# A Nanobody Against a Hemerythrin-Like Domain

The target was a hemerythrin-like metal-binding domain protein from Noviherbaspirillum. Its site was a largely helical surface, hydrophobic on one side and charged on the other.

Target sequence: MCITLTPDSTTLGIAFMDDAHDALHRKLDQFSALSDDAFASAFEELIENVRAHFAEEEQAMQAIDFAGTSCHRGQHVQALSALHHALQRIREGAIAEGREVIGLFSQWLNFHIGSMDAMLALVMRDVQAEKASCVAA

Starting nanobody: QVQLVESGGGLVQPGGSLRLSCAASGSTSQIAIMGWYRQAPGEQRESVASMYSRGRTYYADSVKGRFTISRDNAKNTVALQMNSLKPEDTAVYYCHALSLGGRTFAYYWGQGTQVTVSS

Folding the sequences together gives this model.
């Protein structure tokens, strides 16, 4: 069972996460203007950007021995699997499905940032504060 | 977790009709995309028809004009009306859905229902 936090912000205060989330949102916003011919290549690039960002978060979780790793990684695996299936659909000619999936993924991403990523960021900030306190002493 | 249950398969003569139905049940997740795949023996699974938001649809070229997908949002079901059936339509037909809700962003499959078009 996964614990869900109530989201209250998309800016988390962890630079690599905030930067990646901003880049993903900008990428997602571009899809409405893409031609059908350019859609599959852009979607494949999105998947790689998502995968790379998820990998960075998972490294951060490992580095702090994050208690929520299993639930957080589970959402990453599920989302990537769905995006890969959608890419297959796009390559089969179902571009309209791909456009639908972009909107749905954007909704999910906002929830994921405000819940799972927010919890990770909270714990990371606490770990940094403890390290800074120890160094100052 | 979403469960998809197909019904309506069976044996039919060439030129006949069948109506497949798929009901989605389970978690509070929203079912955003629903559709049908089929797989004949020894072949890869292929998309047959899908329904998206605002009634937008996809049909494989091999079924256009013969098959019609429809959705009953009140019952959270999707149906596939298959007319003018041909022996090459013989396959296991799978219901397929994309679910969105909270933690969930995932595609799901039904168990499949056999359609056989034979004299």

Numbering is sequential along each chain and follows no antibody scheme. Residues belong to the nanobody unless marked as the target's. All structures and effects on binding were predicted from computer models of the complex, and none was measured.

Initially, CDR3 lay across target A82, L104 and W108, CDR2 faced target E97 and E100, and the framework met target H85 and R89. Each variant was made from the parent sequence, the best design up to that point, and compared with it.

## CDR2 and the edges of CDR3

Y52T+G102R+Y108R was predicted to diminish binding sharply. Y52 had rested against target A96, E97 and E100, while the other positions only grazed the surface. The variant could not be placed reliably on the target. Loss of the tyrosine's packing was a possible cause, though untested on its own here.

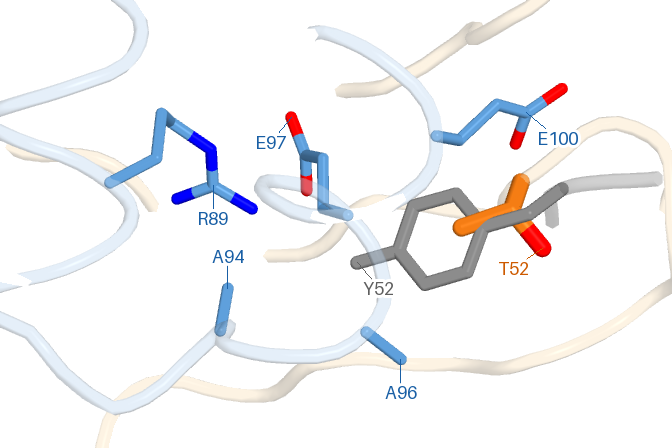
Y52T, with the old side chain in gray, the new in orange, and target residues including A96, E97 and E100 in blue. Dashes in these pictures mark polar contacts in a single prediction; a bond that most other predictions lack is treated as absent in the text.

H96Q+L98K+T104I was expected to reduce affinity greatly. The original residues made only light contacts, and the new ones could not be modelled with confidence. L98 had bordered target V101 and L104, a nonpolar setting that may have suited a charged lysine poorly.

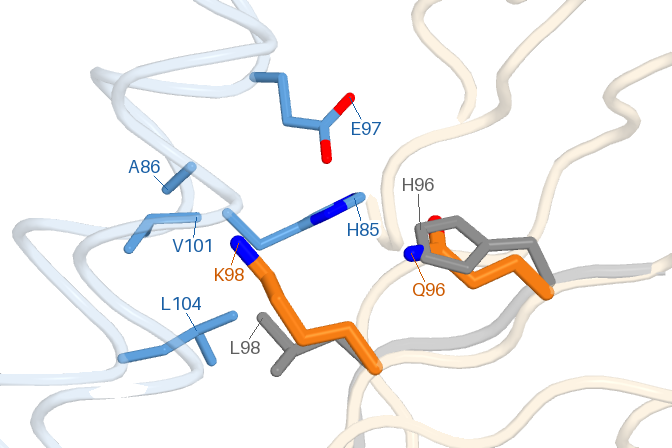
L98K and H96Q, overlaid on the parent's pose, near target H85, V101 and L104.

Y52D alone brought a steep fall in predicted binding and left no dependable model of the complex. It replaced a ring lying against target E97 and E100 with a carboxylate, which suggested charge repulsion as well as lost packing.

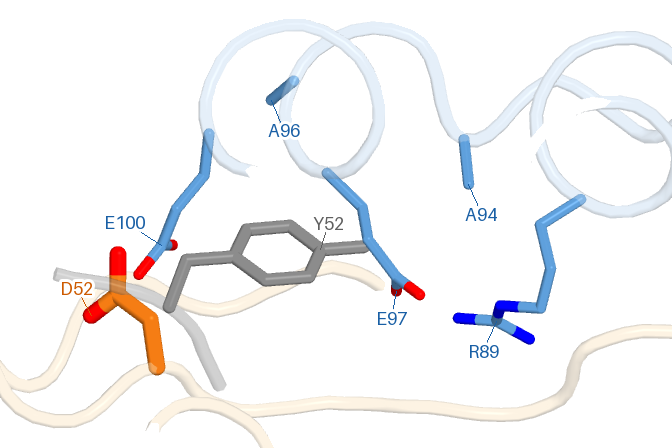
Y52D beside target A96, E97 and E100.

For Y52E+G102R+F105Y, expected affinity was also much reduced, and the binding geometry was uncertain. Besides bringing an acid toward the glutamates, it altered F105, which had nestled among target A79, A82, L83, L104, F105 and W108. The mutations' separate effects could not be distinguished.

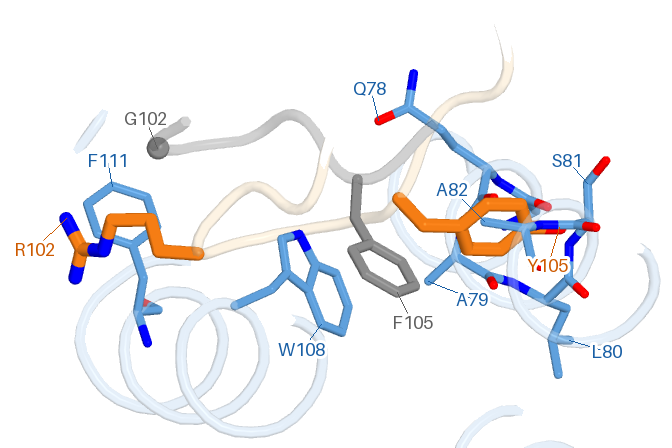
F105Y and G102R, overlaid on the parent's pose, near target A79, A82, W108 and F111.

G102P was predicted to boost binding and entered the parent sequence. Like the glycine, the proline only brushed target W108 and F111, adding a faint contact with target Q75. Hydrogen bonds from S50 to target R89 and from the R103 backbone to target W108 disappeared. The contacts therefore did not explain the gain, although proline may have helped by stiffening the loop.

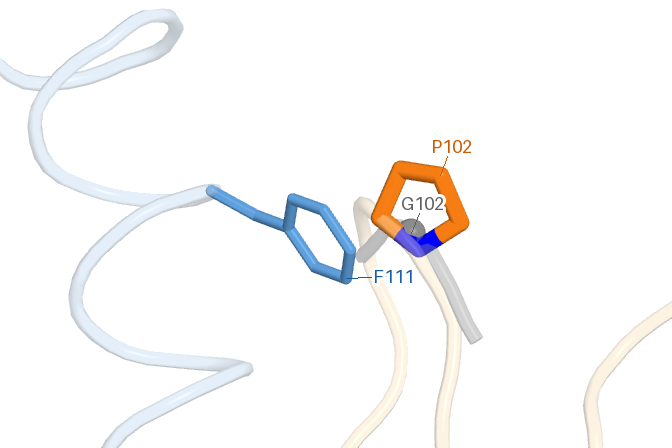
G102P beside target F111.

Y52S+R54S+R56T was expected to enhance affinity and was carried forward. Y52 gave up its packing and a hydrogen bond to target E97, and R56 its salt bridge to target E100. In exchange, S52, S54 and T56 each hydrogen-bonded to target E100, and T56 leaned on target A96. Position 54 had previously lacked a stable contact.

Nearby, Y37 gained a hydrogen bond to target E92, and S50 bonded to target R89 and E97, while S53 lost its bonds to target E100 and Y107 its bond to target E97. Short hydroxyl side chains apparently fitted well around target E100, but the credit belonged to the mutations as a group.

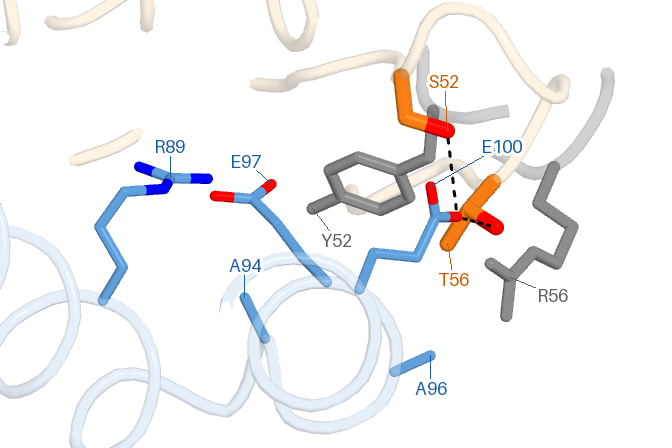
Y52S and R56T near target A96, E97 and E100.

## The hydrophobic pocket and its surroundings

S52I+G101F+F105S was predicted to diminish binding severely, and no convincing complex emerged. It removed a hydroxyl bonded to target E100, added bulk where glycine had skimmed target W108 and F111, and took the phenyl ring out of the pocket. Any of these could have contributed.

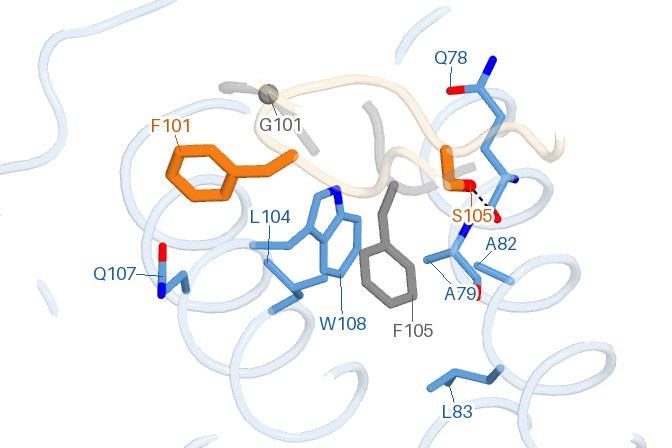
F105S and G101F near target A82, L83, L104 and W108.

With Y58N+H96Q+F105I, expected affinity dropped far below the parent's. I105 still reached the pocket but lost target L83 and L104 and the backbone hydrogen bond to target Q78, suggesting a poorer fit. N58 bonded to target E97 in place of the target E92 backbone, and Q96 traded packing against target R89 for a hydrogen bond to target H85. New CDR3 contacts with target V101 and F111 did not compensate.

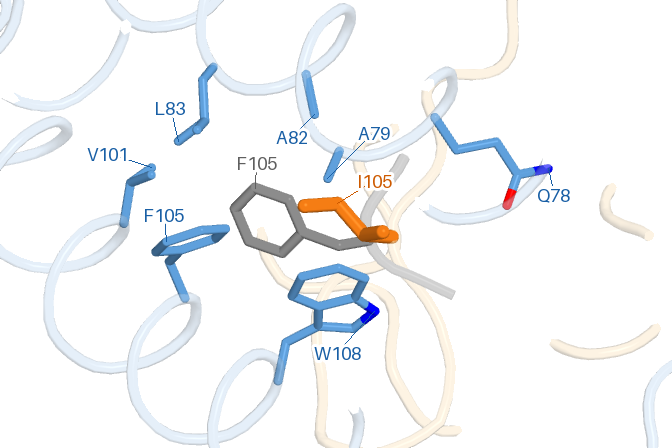
F105I among target A79, A82, L83, F105 and W108.

A106T+Y107F was expected to reduce affinity markedly. A106 had sat against target Q78, and Y107 along target A82, H85, A86 and R89. Threonine's branch may have crowded the interface, or the tyrosine hydroxyl may have suited its polar neighbours, but the model was too uncertain to say.

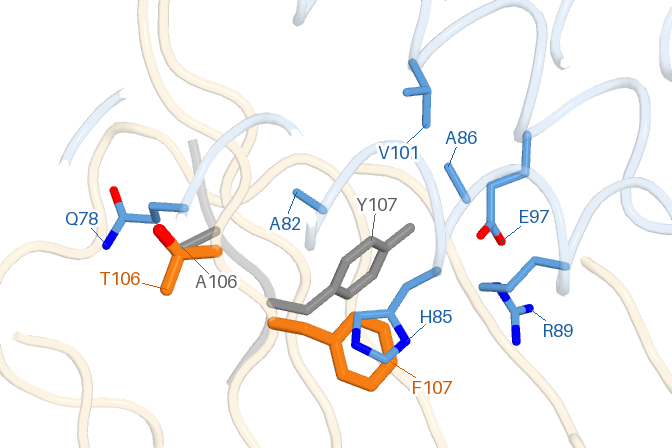
Y107F and A106T, overlaid on the parent's pose, near target Q78, A82, H85 and R89.

A large loss of predicted binding also followed T56I+L98V, whose position on the target was unresolved. Isoleucine could not keep threonine's hydrogen bond to target E100, and valine shortened a side chain that only just reached target V101 and L104. Either change might have been costly.

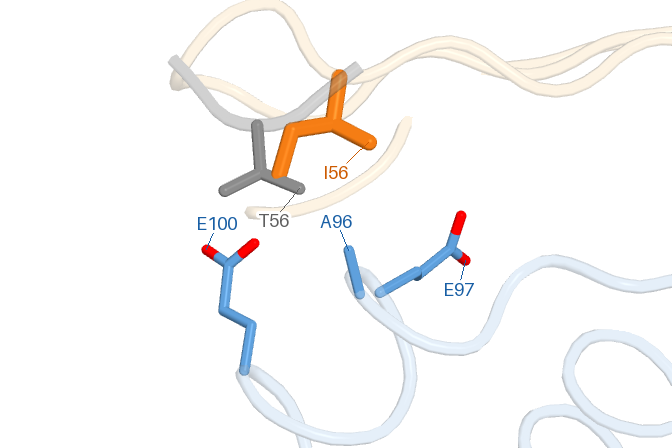
T56I beside target A96, E97 and E100.

F105Y+Y107K was predicted to diminish binding strongly and gave no trustworthy arrangement. It added a hydroxyl to the ring in the pocket and replaced the ring along target A82 and H85 with a flexible cation, plausibly disturbing both patches of packing.

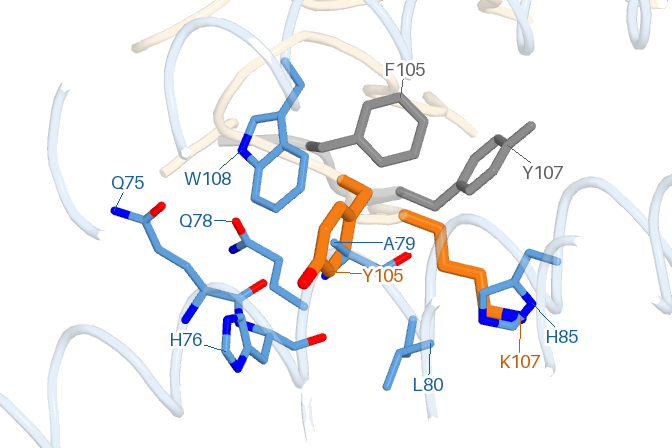
F105Y and Y107K, overlaid on the parent's pose, near target Q78, A79, H85 and W108.

F105Y by itself was enough to reduce expected affinity greatly, again without a reliable complex. The only difference from the parent was a hydroxyl. The pocket lined by target L83, L104 and W108 probably lacked either the room for it or a partner to replace the water it would shed.

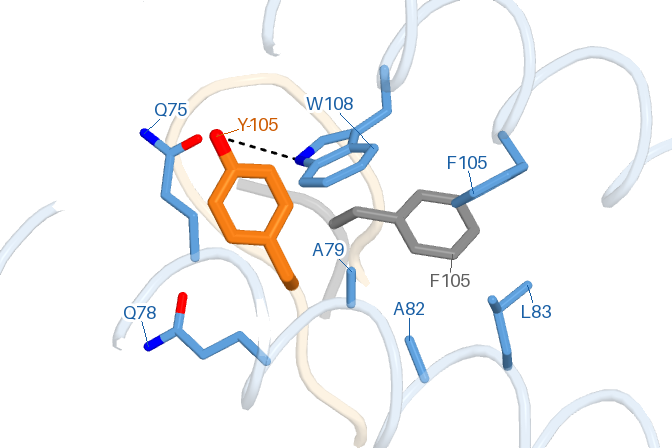
F105Y among target A79, A82, L83, F105 and W108.

## The charged patch and the periphery

S54A was predicted to diminish binding. Serine had hydrogen-bonded to target E100, whereas alanine made only glancing contact. This single mutation suggested that the hydroxyl at position 54 contributed in its own right.

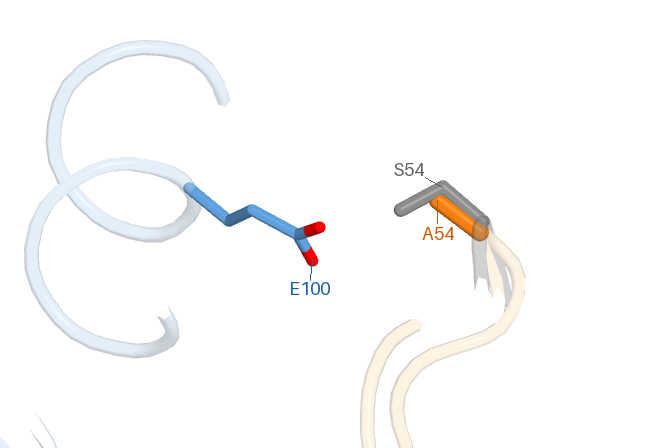
S54A beside target E100.

Q30L+R103S was expected to enhance affinity, and both mutations joined the parent sequence. In CDR1, L30 lightly met target L104, where glutamine had made no lasting contact. In CDR3, arginine's packing against target Q75 gave way to serine's slight contacts with target Q75, Q78 and W108. These marginal contacts did not clearly account for the improvement.

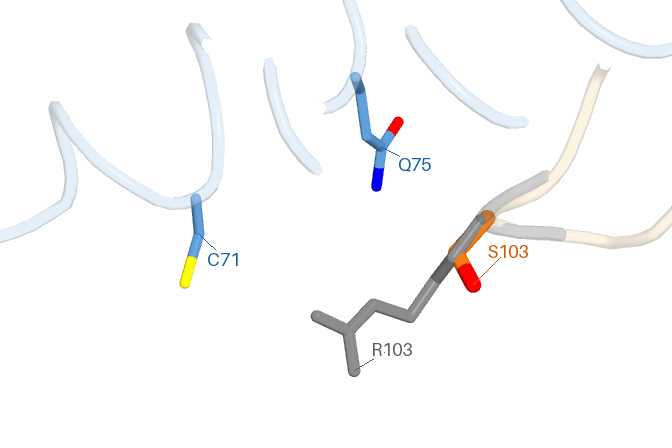
R103S near target C71 and Q75.

S50D+Y108H reduced the expected affinity. S50 had hydrogen-bonded to both target R89 and target E97. Aspartate formed a salt bridge with the arginine but sat close to the glutamate, where repulsion may have outweighed that gain. The Y37 bond to target E92 was also lost, as was the faint contact of position 108 with target Q78.

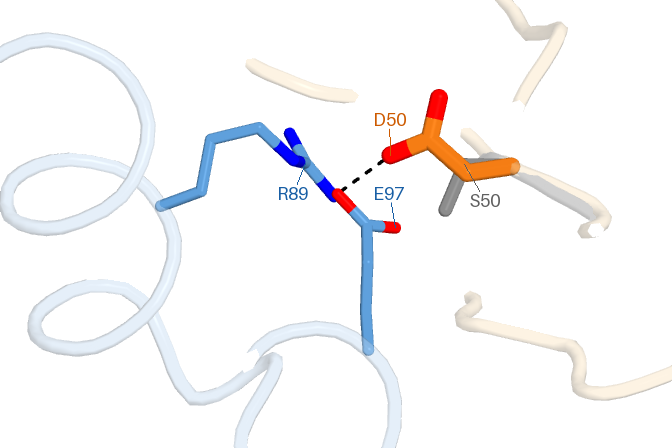
S50D beside target R89 and E97.

Predicted binding was heavily diminished by S50E+F105N, which could not be placed with confidence. An acid near target E97 and a small polar amide in the hydrophobic pocket were both likely liabilities.

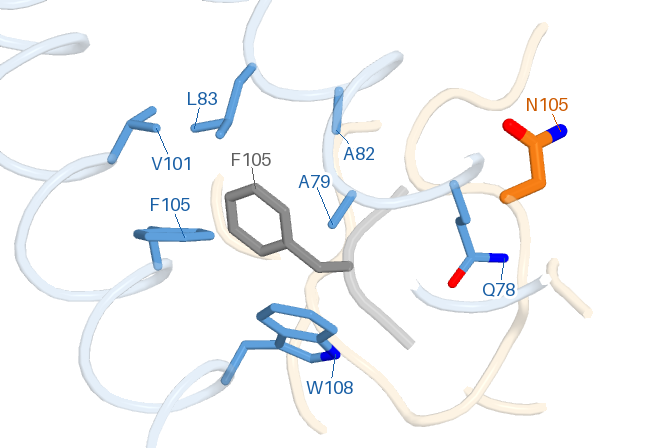
F105N, overlaid on the parent's pose, among target A79, A82, L83 and W108.

S52K was expected to reduce affinity drastically. Serine had hydrogen-bonded to target E100, and lysine, despite its complementary charge, yielded no credible complex. Since tyrosine had once fitted here, size alone was an incomplete explanation. The remodelled loop may have depended on a short, precisely placed donor.

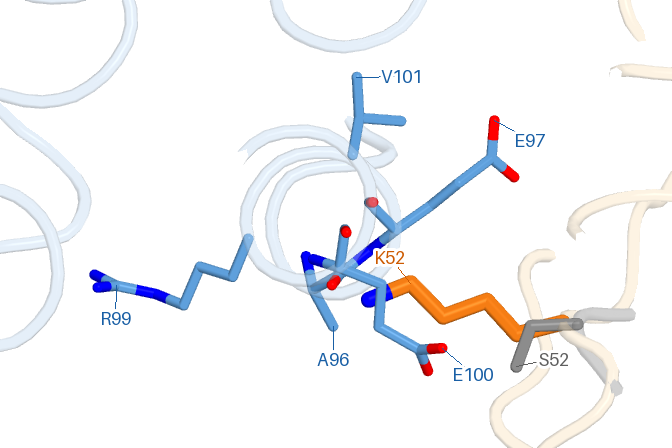
S52K, overlaid on the parent's pose, near target E97, R99 and E100.

## The interface as a whole

The best design carried Q30L+Y52S+R54S+R56T+G102P+R103S. It was predicted to bind far better than the starting nanobody, and its interface was modelled with confidence.

Final sequence: QVQLVESGGGLVQPGGSLRLSCAASGSTSLIAIMGWYRQAPGEQRESVASMSSSGTTYYADSVKGRFTISRDNAKNTVALQMNSLKPEDTAVYYCHALSLGPSTFAYYWGQGTQVTVSS

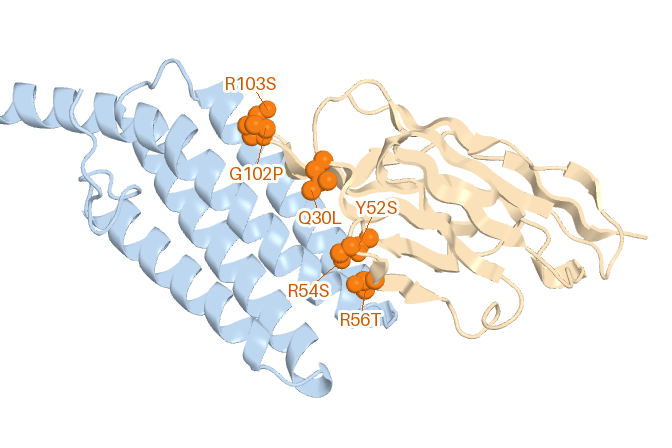
The final complex, with the target in pale blue, the nanobody in pale orange, and side chains that differ from the start as orange spheres.

The predictions favored phenylalanine at nanobody position 105 for the target's hydrophobic pocket, flanked by the packing of L100, A106 and Y107. On the charged side they favored small, neutral hydroxyl side chains: S52, S54 and T56 together around target E100, and S50 between target R89 and E97, supported by framework Y37 and S47. At the periphery they favored proline at 102 and the combination of L30 with S103.

They disfavored every variant that replaced nanobody F105, even with tyrosine alone, and every variant that put a charge at 50 or 52 or removed the hydroxyl at 54 or 56, although several of these changes were tried only in combination. In these models, the target's acidic patch was better served by well-placed hydrogen bonds than by opposite charge alone.